The target is the nitrogen fixation protein NifU from Campylobacterota, possibly a single domain of it. Every structure here is modeled, so each effect on binding is a prediction rather than a measurement.

Target sequence: MDKNELYDVTMDHMMNPRNYGKLESPSAQGIGKNPENGEMVIVYLSISDGKIEDIRFQAKACMTTIIAGSIFTETIKGVTIEESIELAKIMLDKLDQMPPEEAACSEMVAEAFLAALEHFEAKKSDTQALVPTHMISKACVVPKEGE

Starting binder: SKEEIEKAIDEYLDEAEDLLEEIEKEDDEEEKKIKRILIIFLIILGIVKAYISGDPDKLKEILEFIKKIV

Predicted starting complex, target first:
């Protein structure tokens, strides 16, 4: 991809964000949340034949997050579940090396996606599985009763 | 200004293009594919953040991070 293509793709996503909104009958949903400011992303998945057939998202967040969601969802659409997990996990691992304020928008989107895949898996054994929420904090939220 | 941001984006894209060419030298096709996707994603978000914030220094920070991945 050359310099002109990179610029044109960027302008297109800024002017025409893709995949924003709900799916009518999603296979799964997931939430990525920034606990510091309450911003969040919800991802909706339609999965067929082990692939991300369709994906949508909504955001209670800044415009940068909406554009990150546009790029991520367009990239992941039609990808196998296995490849999408690897991409999202590597993305989150590399984003952990950035200052939180620079990484937060992309982390919310990727965590919402991984939460949605977790929801999809959980629904195989429990159709009433709750929609998971993943926090974007670098530090793990450790639930320590009395610790 | 808008003109300062556009100039910074142009210089950023020159460096970004060179980094993408460096990825293509990797022999591992699976690693190359994943790096390409991630780095293009980060390049695009850098431009978006520069426009939205009006701060061209954000481009330098993101570029240094991309260099660590490559």
């Amino acid at each position: 991809m050359d310099k002109n293509e990179l610029y044109d793709v960027t302008m297109d996503h800024m002017m025409n964000p893709r995949n924003y909104g709900k799916l009518e009958s999603p296979s799964a949903q997931g939430i990525g949340k920034n606990p510091e400011n309450g911003e969040m992303v919800i991802v909706y998945l339609s999965i067929s034949d082990g692939k991300i057939e369709d994906i949508r998202f909504q955001a209670k967040a800044c415009m940068t997050t909406i554009i990150a969601g546009s790029i991520f969802t367009e990239t992941i659409k039609g990808v196998t579940i296995e490849e999408s997990i690897e991409l999202a996990k590597i993305m989150l691992d590399k984003l952990d090396q950035m200052p939180p304020e620079e990484a937060a928008c992309s982390e919310m989107v990727a965590e919402a996606f991984l939460a949605a895949l977790e929801h999809f898996e959980a629904k195989k054994s429990d159709t009433q599985a709750l929609v998971p929420t993943h926090m974007i904090s670098k530090a793990c939220v450790v639930p320590k009763e009395g610790e | 200004s808008k003109e300062e941001i556009e100039k910074a984006i142009d210089e950023y894209l020159d460096e970004a293009e060179d980094l993408l060419e460096e990825i293509e030298k990797e022999d591992d096709e699976e690693e190359k594919k994943i790096k390409r996707i991630l780095i293009i994603f980060l390049i695009i978000l850098g431009i978006v953040k520069a426009y939205i914030s009006g701060d061209p220094d954000k481009l330098k920070e993101i570029l240094e991070f991309i260099k660590k991945i490559v």

The binder has 70 residues in three helices. Helix 1 lies against target Lys3, Leu6 and Tyr7. Helix 2 runs along a largely nonpolar surface that includes target Thr10, Met14, Ile71 and Met91, while helix 3 reaches target Lys94 through Glu102. Edits are always to the binder, and each variant is compared with the working design, the best one so far.

What does Ile47Gly do in helix 2? Result: predicted binding is weaker. Ile47 rests against target Thr10, and with glycine the model cannot place the binder reliably. Glycine removes the side chain and favors helices poorly, and either could contribute.

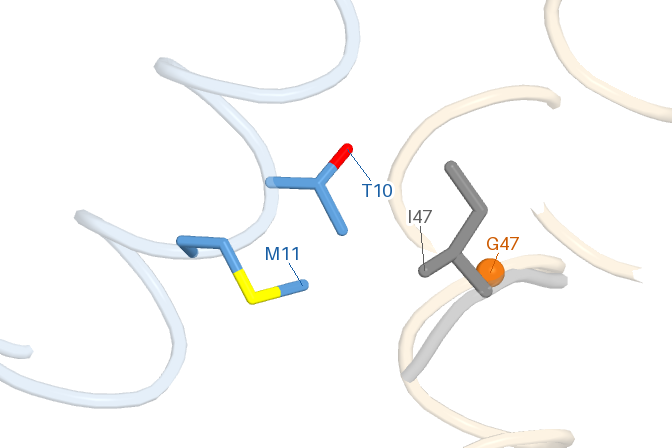
Ile47Gly beside target Thr10 and Met11, with the old side chain gray, the new one orange and target residues blue. The close-ups each come from a single predicted structure, whose polar contacts are dashed; the text goes by what most predictions agree on, which may be fewer bonds.

How does Phe65Val fare in helix 3? Result: predicted binding is stronger. Phenylalanine touches target Lys94, Gln97 and Met98, whereas valine keeps only Met98. A few other contacts fade, but binder Ile62 now meets target Met98 and binder Lys68 hydrogen bonds to target Gln97, so the smaller residue may let the helix settle better. The working design takes on Val65.

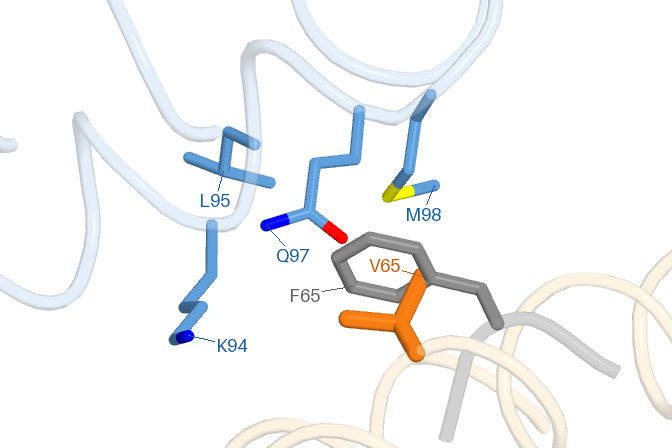
Phe65Val with target Lys94, Leu95, Gln97 and Met98.

What follows from Leu45Ala in helix 2? Result: predicted binding is greatly reduced. Leucine only grazes target Ala68, Ile71 and Ser106, yet alanine leaves the binder's placement uncertain. Nonpolar bulk may matter here more than those light contacts suggest.

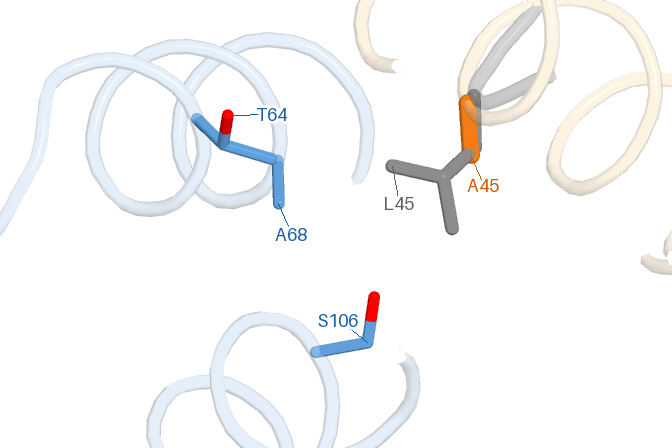
Leu45Ala, laid onto the earlier pose, with target Thr64, Ala68 and Ser106.

Suppose Leu13Ala in helix 1 comes with Ile52Val in helix 2? Result: the pair falls far behind in the prediction. Leu13 nestles among target Lys3, Leu6 and Tyr7, and Ile52 meets target Thr64. Both edits trim nonpolar surface and no dependable arrangement emerges, but their effects cannot be separated.

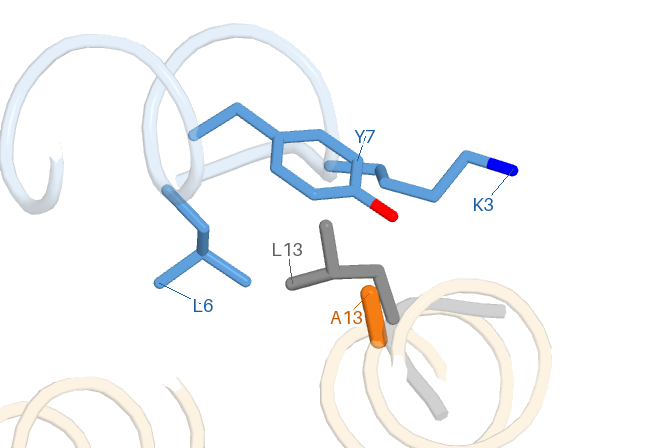
Leu13Ala with target Lys3, Leu6 and Tyr7.

What about Leu45Thr in helix 2? Result: predicted binding is much weaker. The binder shifts, and threonine brushes target Thr64 and Glu102 instead of leucine's neighbors. Some contacts form, while others go, including binder Phe41 against target Ile71. Like alanine, threonine may be too short for this space.

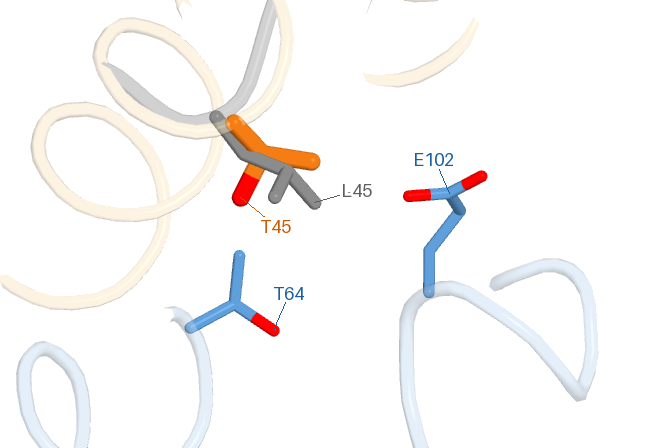
Leu45Thr, with the old binder laid onto the new pose, beside target Thr64 and Glu102.

Does Asp10Tyr in helix 1 make a difference? Result: predicted binding is essentially unchanged. Aspartate forms a salt bridge and a backbone hydrogen bond with target Lys3, while tyrosine finds no lasting partner. This charge pair seems dispensable, perhaps because binder Asp14 also pairs with that lysine. The working design keeps Asp10.

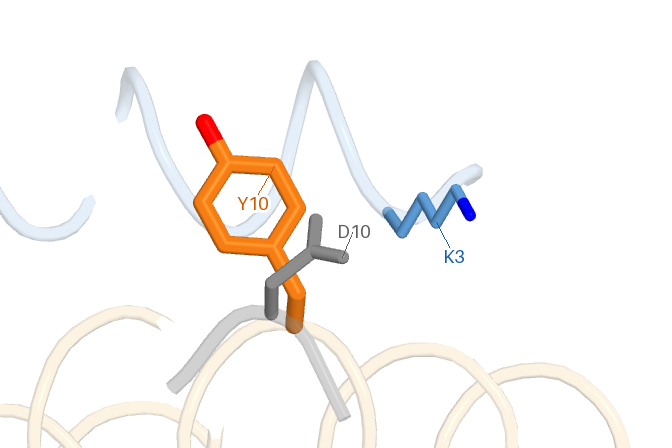
Asp10Tyr with target Lys3.

How does Leu13Ala do alongside Ile69Met in helix 3? Result: the variant underperforms badly in silico. Leu13 normally touches target Lys3, Leu6 and Tyr7, and Ile69 touches target Lys94, but the edited binder has no convincing placement. Suspicion falls on Leu13Ala, common to two large losses, although it is never tested alone.

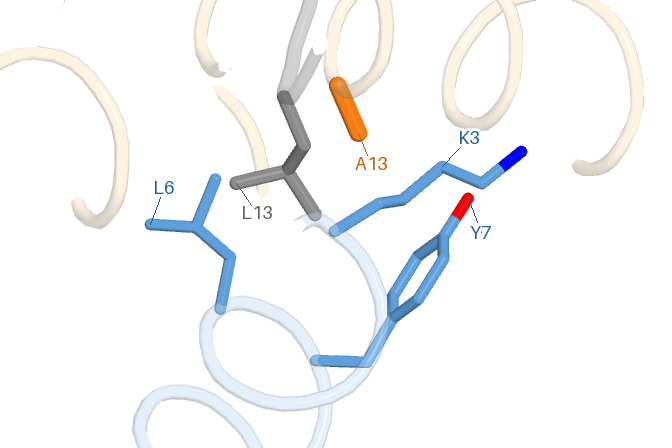
Leu13Ala with target Lys3, Leu6 and Tyr7.

What happens with two charge reversals, Glu17Arg in helix 1 and Lys68Glu in helix 3? Result: predicted binding is sharply reduced. Glu17 lies against target Asp2 and Lys3 and hydrogen bonds to the latter's backbone, while Lys68 bonds to target Gln97. The variant's position is unresolved. Arginine cannot accept a backbone hydrogen bond as glutamate can, but either edit could be responsible.

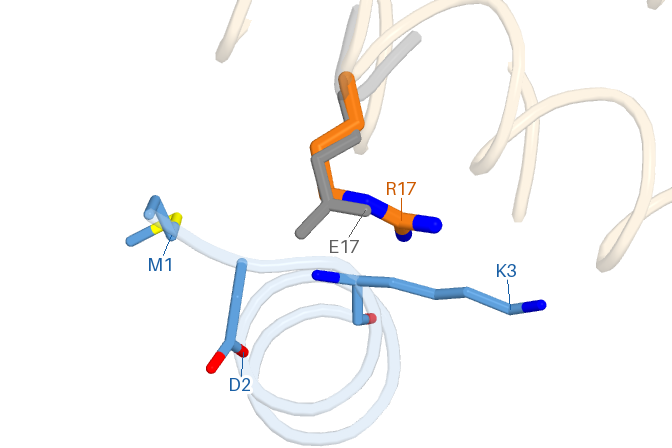
Glu17Arg, laid onto the earlier pose, with target Met1, Asp2 and Lys3.

Where does Ile47Asn in helix 2 lead? Result: predicted binding is far weaker. Asparagine keeps isoleucine's contact with target Thr10 and adds a hydrogen bond to it. Other contacts reshuffle, and the salt bridge from binder Lys33 to target Glu83 disappears. Together with glycine, this suggests that position 47 needs nonpolar bulk that a hydrogen bond cannot replace.

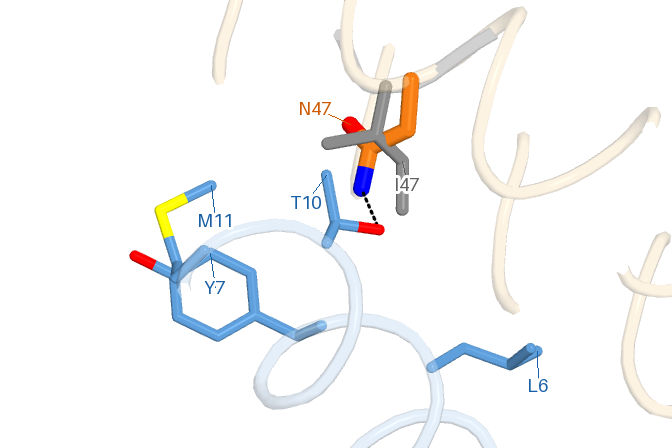
Ile47Asn with target Leu6, Tyr7, Thr10 and Met11.

And Ile52Phe, in the same helix? Result: it comes out far behind in the prediction. Isoleucine sits against target Thr64, whereas phenylalanine yields no trustworthy model of the complex. The rigid ring may fit this spot poorly.

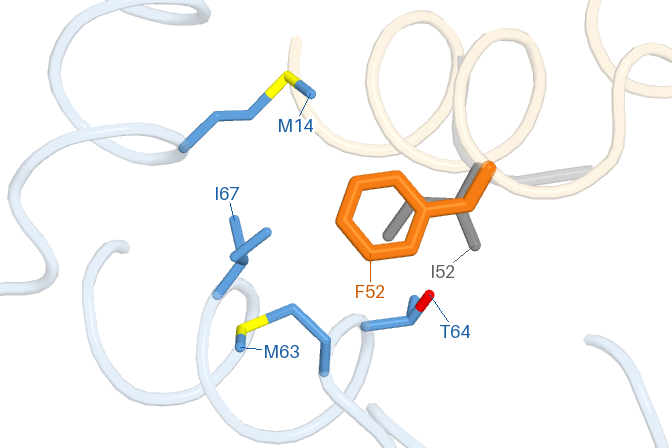
Ile52Phe with target Met14, Met63, Thr64 and Ile67.

What comes of Ile62Leu in helix 3? Result: predicted binding is greatly reduced. Ile62 leans on target Met98, and with leucine the binder finds no clear seat. The two side chains differ only in branching, and the contacts do not explain so large an effect.

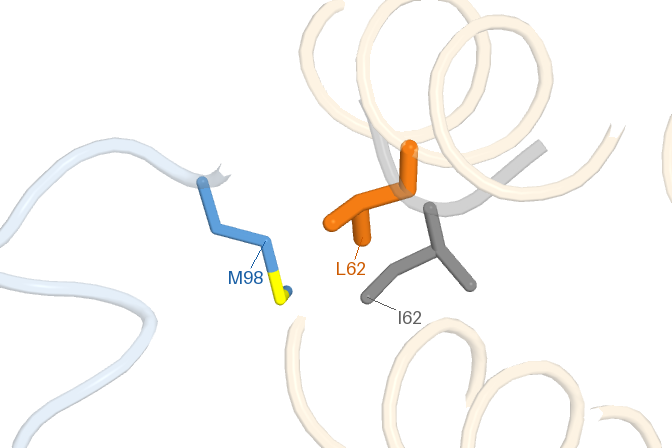
Ile62Leu with target Met98.

What if Lys49Ile in helix 2 joins Ile62Phe in helix 3? Result: the pair outperforms the working design in silico. Lys49 makes a salt bridge with target Glu102 and a hydrogen bond to its backbone, while isoleucine simply rests against it. Phe62 keeps the contact with target Met98, and binder Val65 gains one with target Lys94. Better packing may offset the lost charge pair, though neither edit can be credited alone. Both carry forward.

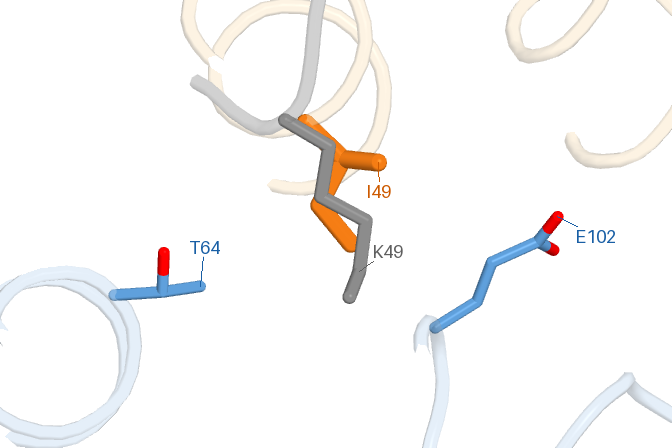
Lys49Ile with target Thr64 and Glu102.

How does helix 1 respond to Asp14Ser? Result: predicted binding is much weaker. Aspartate lies against target Lys3 and forms a salt bridge, whereas serine offers only a hydrogen bond. A negative charge appears to matter more here than at binder position 10.

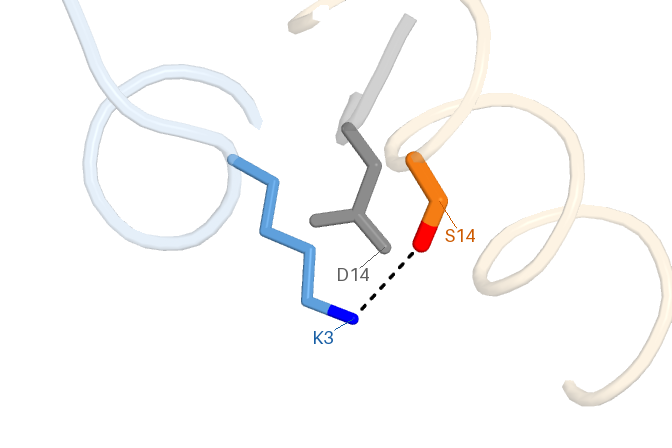
Asp14Ser with target Lys3.

What is the effect of Lys68Gln in helix 3? Result: predicted binding is improved. Lysine hydrogen bonds to target Gln97 alone, while glutamine reaches both Gln97 and Lys94. Its neutral amide can donate and accept hydrogen bonds, which plausibly suits a site beside a target lysine. Gln68 enters the working design.

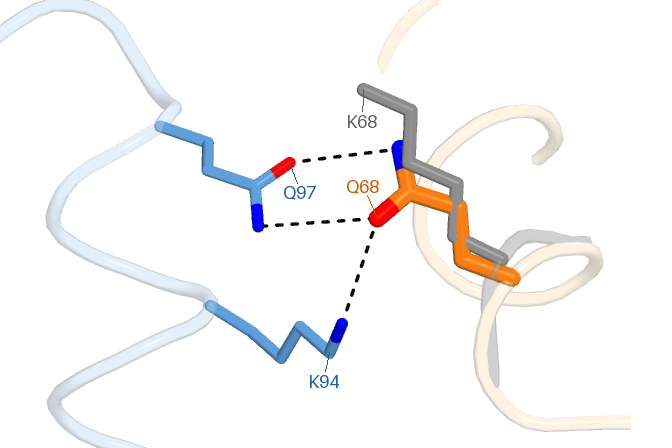
Lys68Gln with target Lys94 and Gln97.

What about the helix 2 neighbors Ile44Tyr and Leu45Met together? Result: they come out ahead in the prediction. Tyrosine keeps isoleucine's contact with target Ile71 and trades Thr10 for Leu6 and Val9. Methionine settles against target Ala68, which leucine only skims, and binder Phe62 gains target Glu102. The longer side chains may fill this nonpolar surface better, though their shares are unknown. Both are kept.

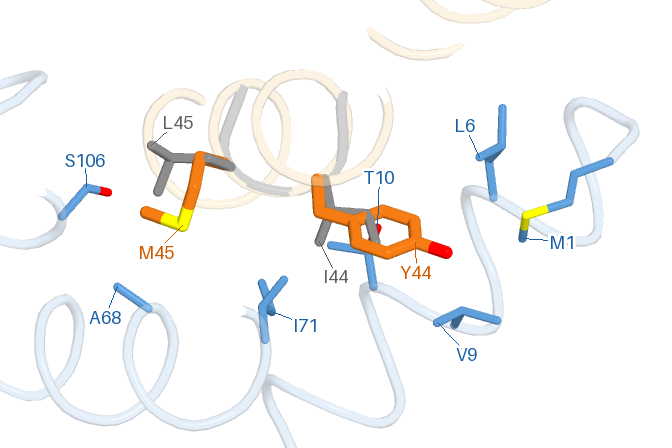
Ile44Tyr and Leu45Met with target Met1, Leu6, Val9, Thr10, Ala68, Ile71 and Ser106.

Suppose Ile40Leu in helix 2 accompanies the reversion Gln68Lys? Result: predicted binding is about the same. Leucine turns a glancing touch on target Met1 into firmer contact, while position 68 swaps a hydrogen bond to target Lys94 for one to Gln97. A gain may cancel a loss, but the pair cannot show that. Neither edit is kept.

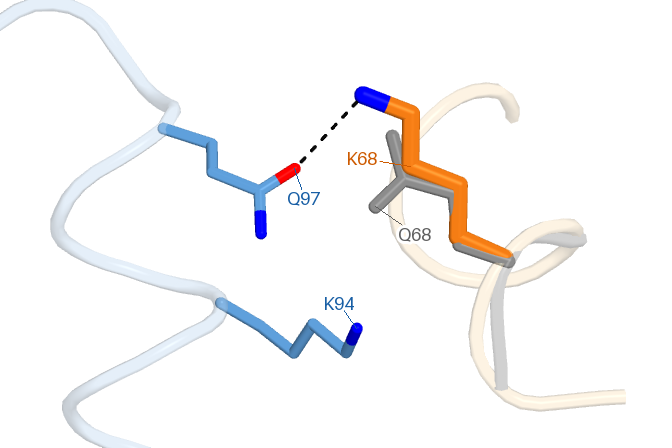
Gln68Lys with target Lys94 and Gln97.

What does Glu6Met do in helix 1? Result: the variant finishes roughly level in the prediction. Methionine lies against target Tyr7, which glutamate hardly reaches. Binder Ile52 gains target Met14, but binder Tyr51 loses its hydrogen bond to target Tyr7. The added packing brings no net benefit, and Glu6 stays.

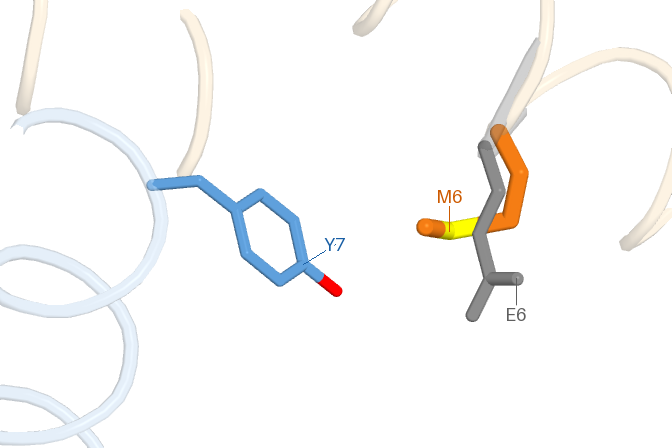
Glu6Met with target Tyr7.

How do Asp14Glu in helix 1 and Ile34Gln in helix 2 fare? Result: they underperform by a wide margin in silico. Glutamate preserves the salt bridge to target Lys3, though binder Glu17 stops packing against that lysine. Ile34 sits against target Glu86 and Leu87, whereas glutamine only brushes Glu86 and Ile90. Lost nonpolar packing is a plausible cause, but the longer acid may also contribute.

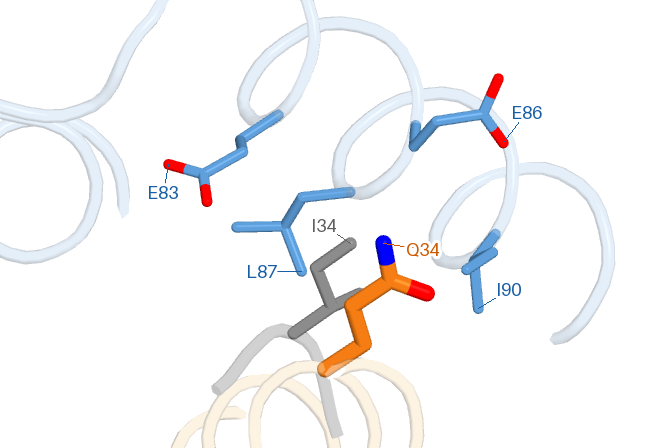
Ile34Gln with target Glu83, Glu86, Leu87 and Ile90.

And Tyr51Phe in helix 2? Result: predicted binding is effectively unchanged. Both rings contact target Tyr7, Met11 and Met14, and only the hydrogen bond to Tyr7 is lost. The hydroxyl seems to add little. The working design retains Tyr51.

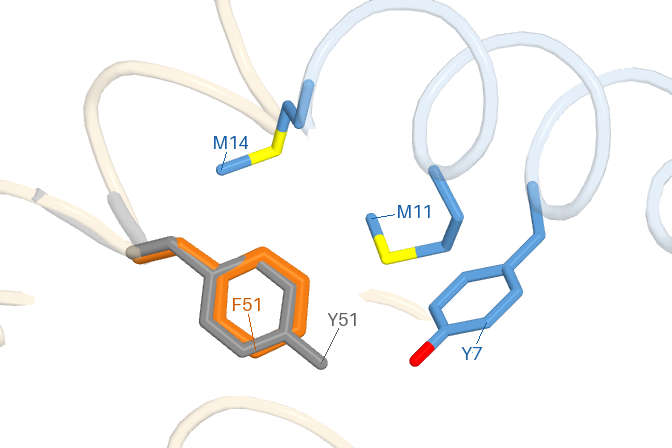
Tyr51Phe with target Tyr7, Met11 and Met14.

The best design overall carries Ile44Tyr, Leu45Met, Lys49Ile, Ile62Phe, Phe65Val and Lys68Gln. Its predicted binding is far stronger than that of the starting design, and its interface is modeled with confidence.

Final binder: SKEEIEKAIDEYLDEAEDLLEEIEKEDDEEEKKIKRILIIFLIYMGIVIAYISGDPDKLKEFLEVIKQIV

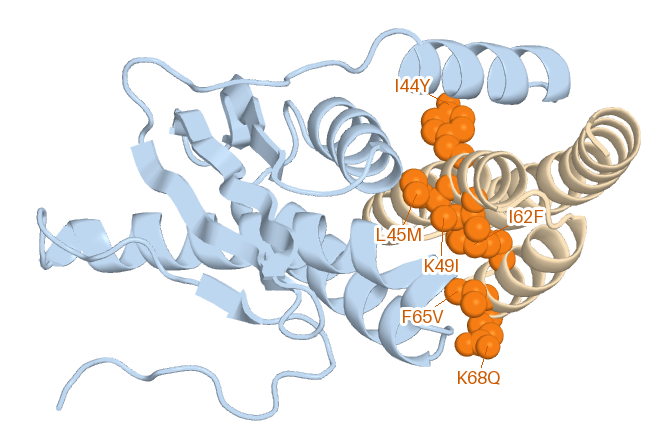
The final complex, with the target pale blue, the binder pale orange and side chains that differ from the start as orange spheres.

What, then, does this target want? The predictions favor a nonpolar face on binder helix 2: a long side chain at 45 by target Ala68, isoleucine at 47 by target Thr10, and isoleucine at 52 by target Thr64. Tyr44 and Ile49 are favored within their respective pairs, and either tyrosine or phenylalanine serves at 51. Binder Phe41 spans target Ile71, Phe72 and Met91, though it is never varied.

On helix 1, the predictions favor aspartate at 14 facing target Lys3. On helix 3, they favor Phe62, in company with Ile49, and a compact Val65 against target Met98, plus a neutral amide at 68 near target Lys94. Evidence from paired edits also supports keeping binder Leu13, Glu17 and Ile34.

They disfavor short side chains at 45, glycine or asparagine at 47, phenylalanine at 52, leucine at 62 and serine at 14. Across these models, a well-fitting side chain often seems to matter more than an extra hydrogen bond.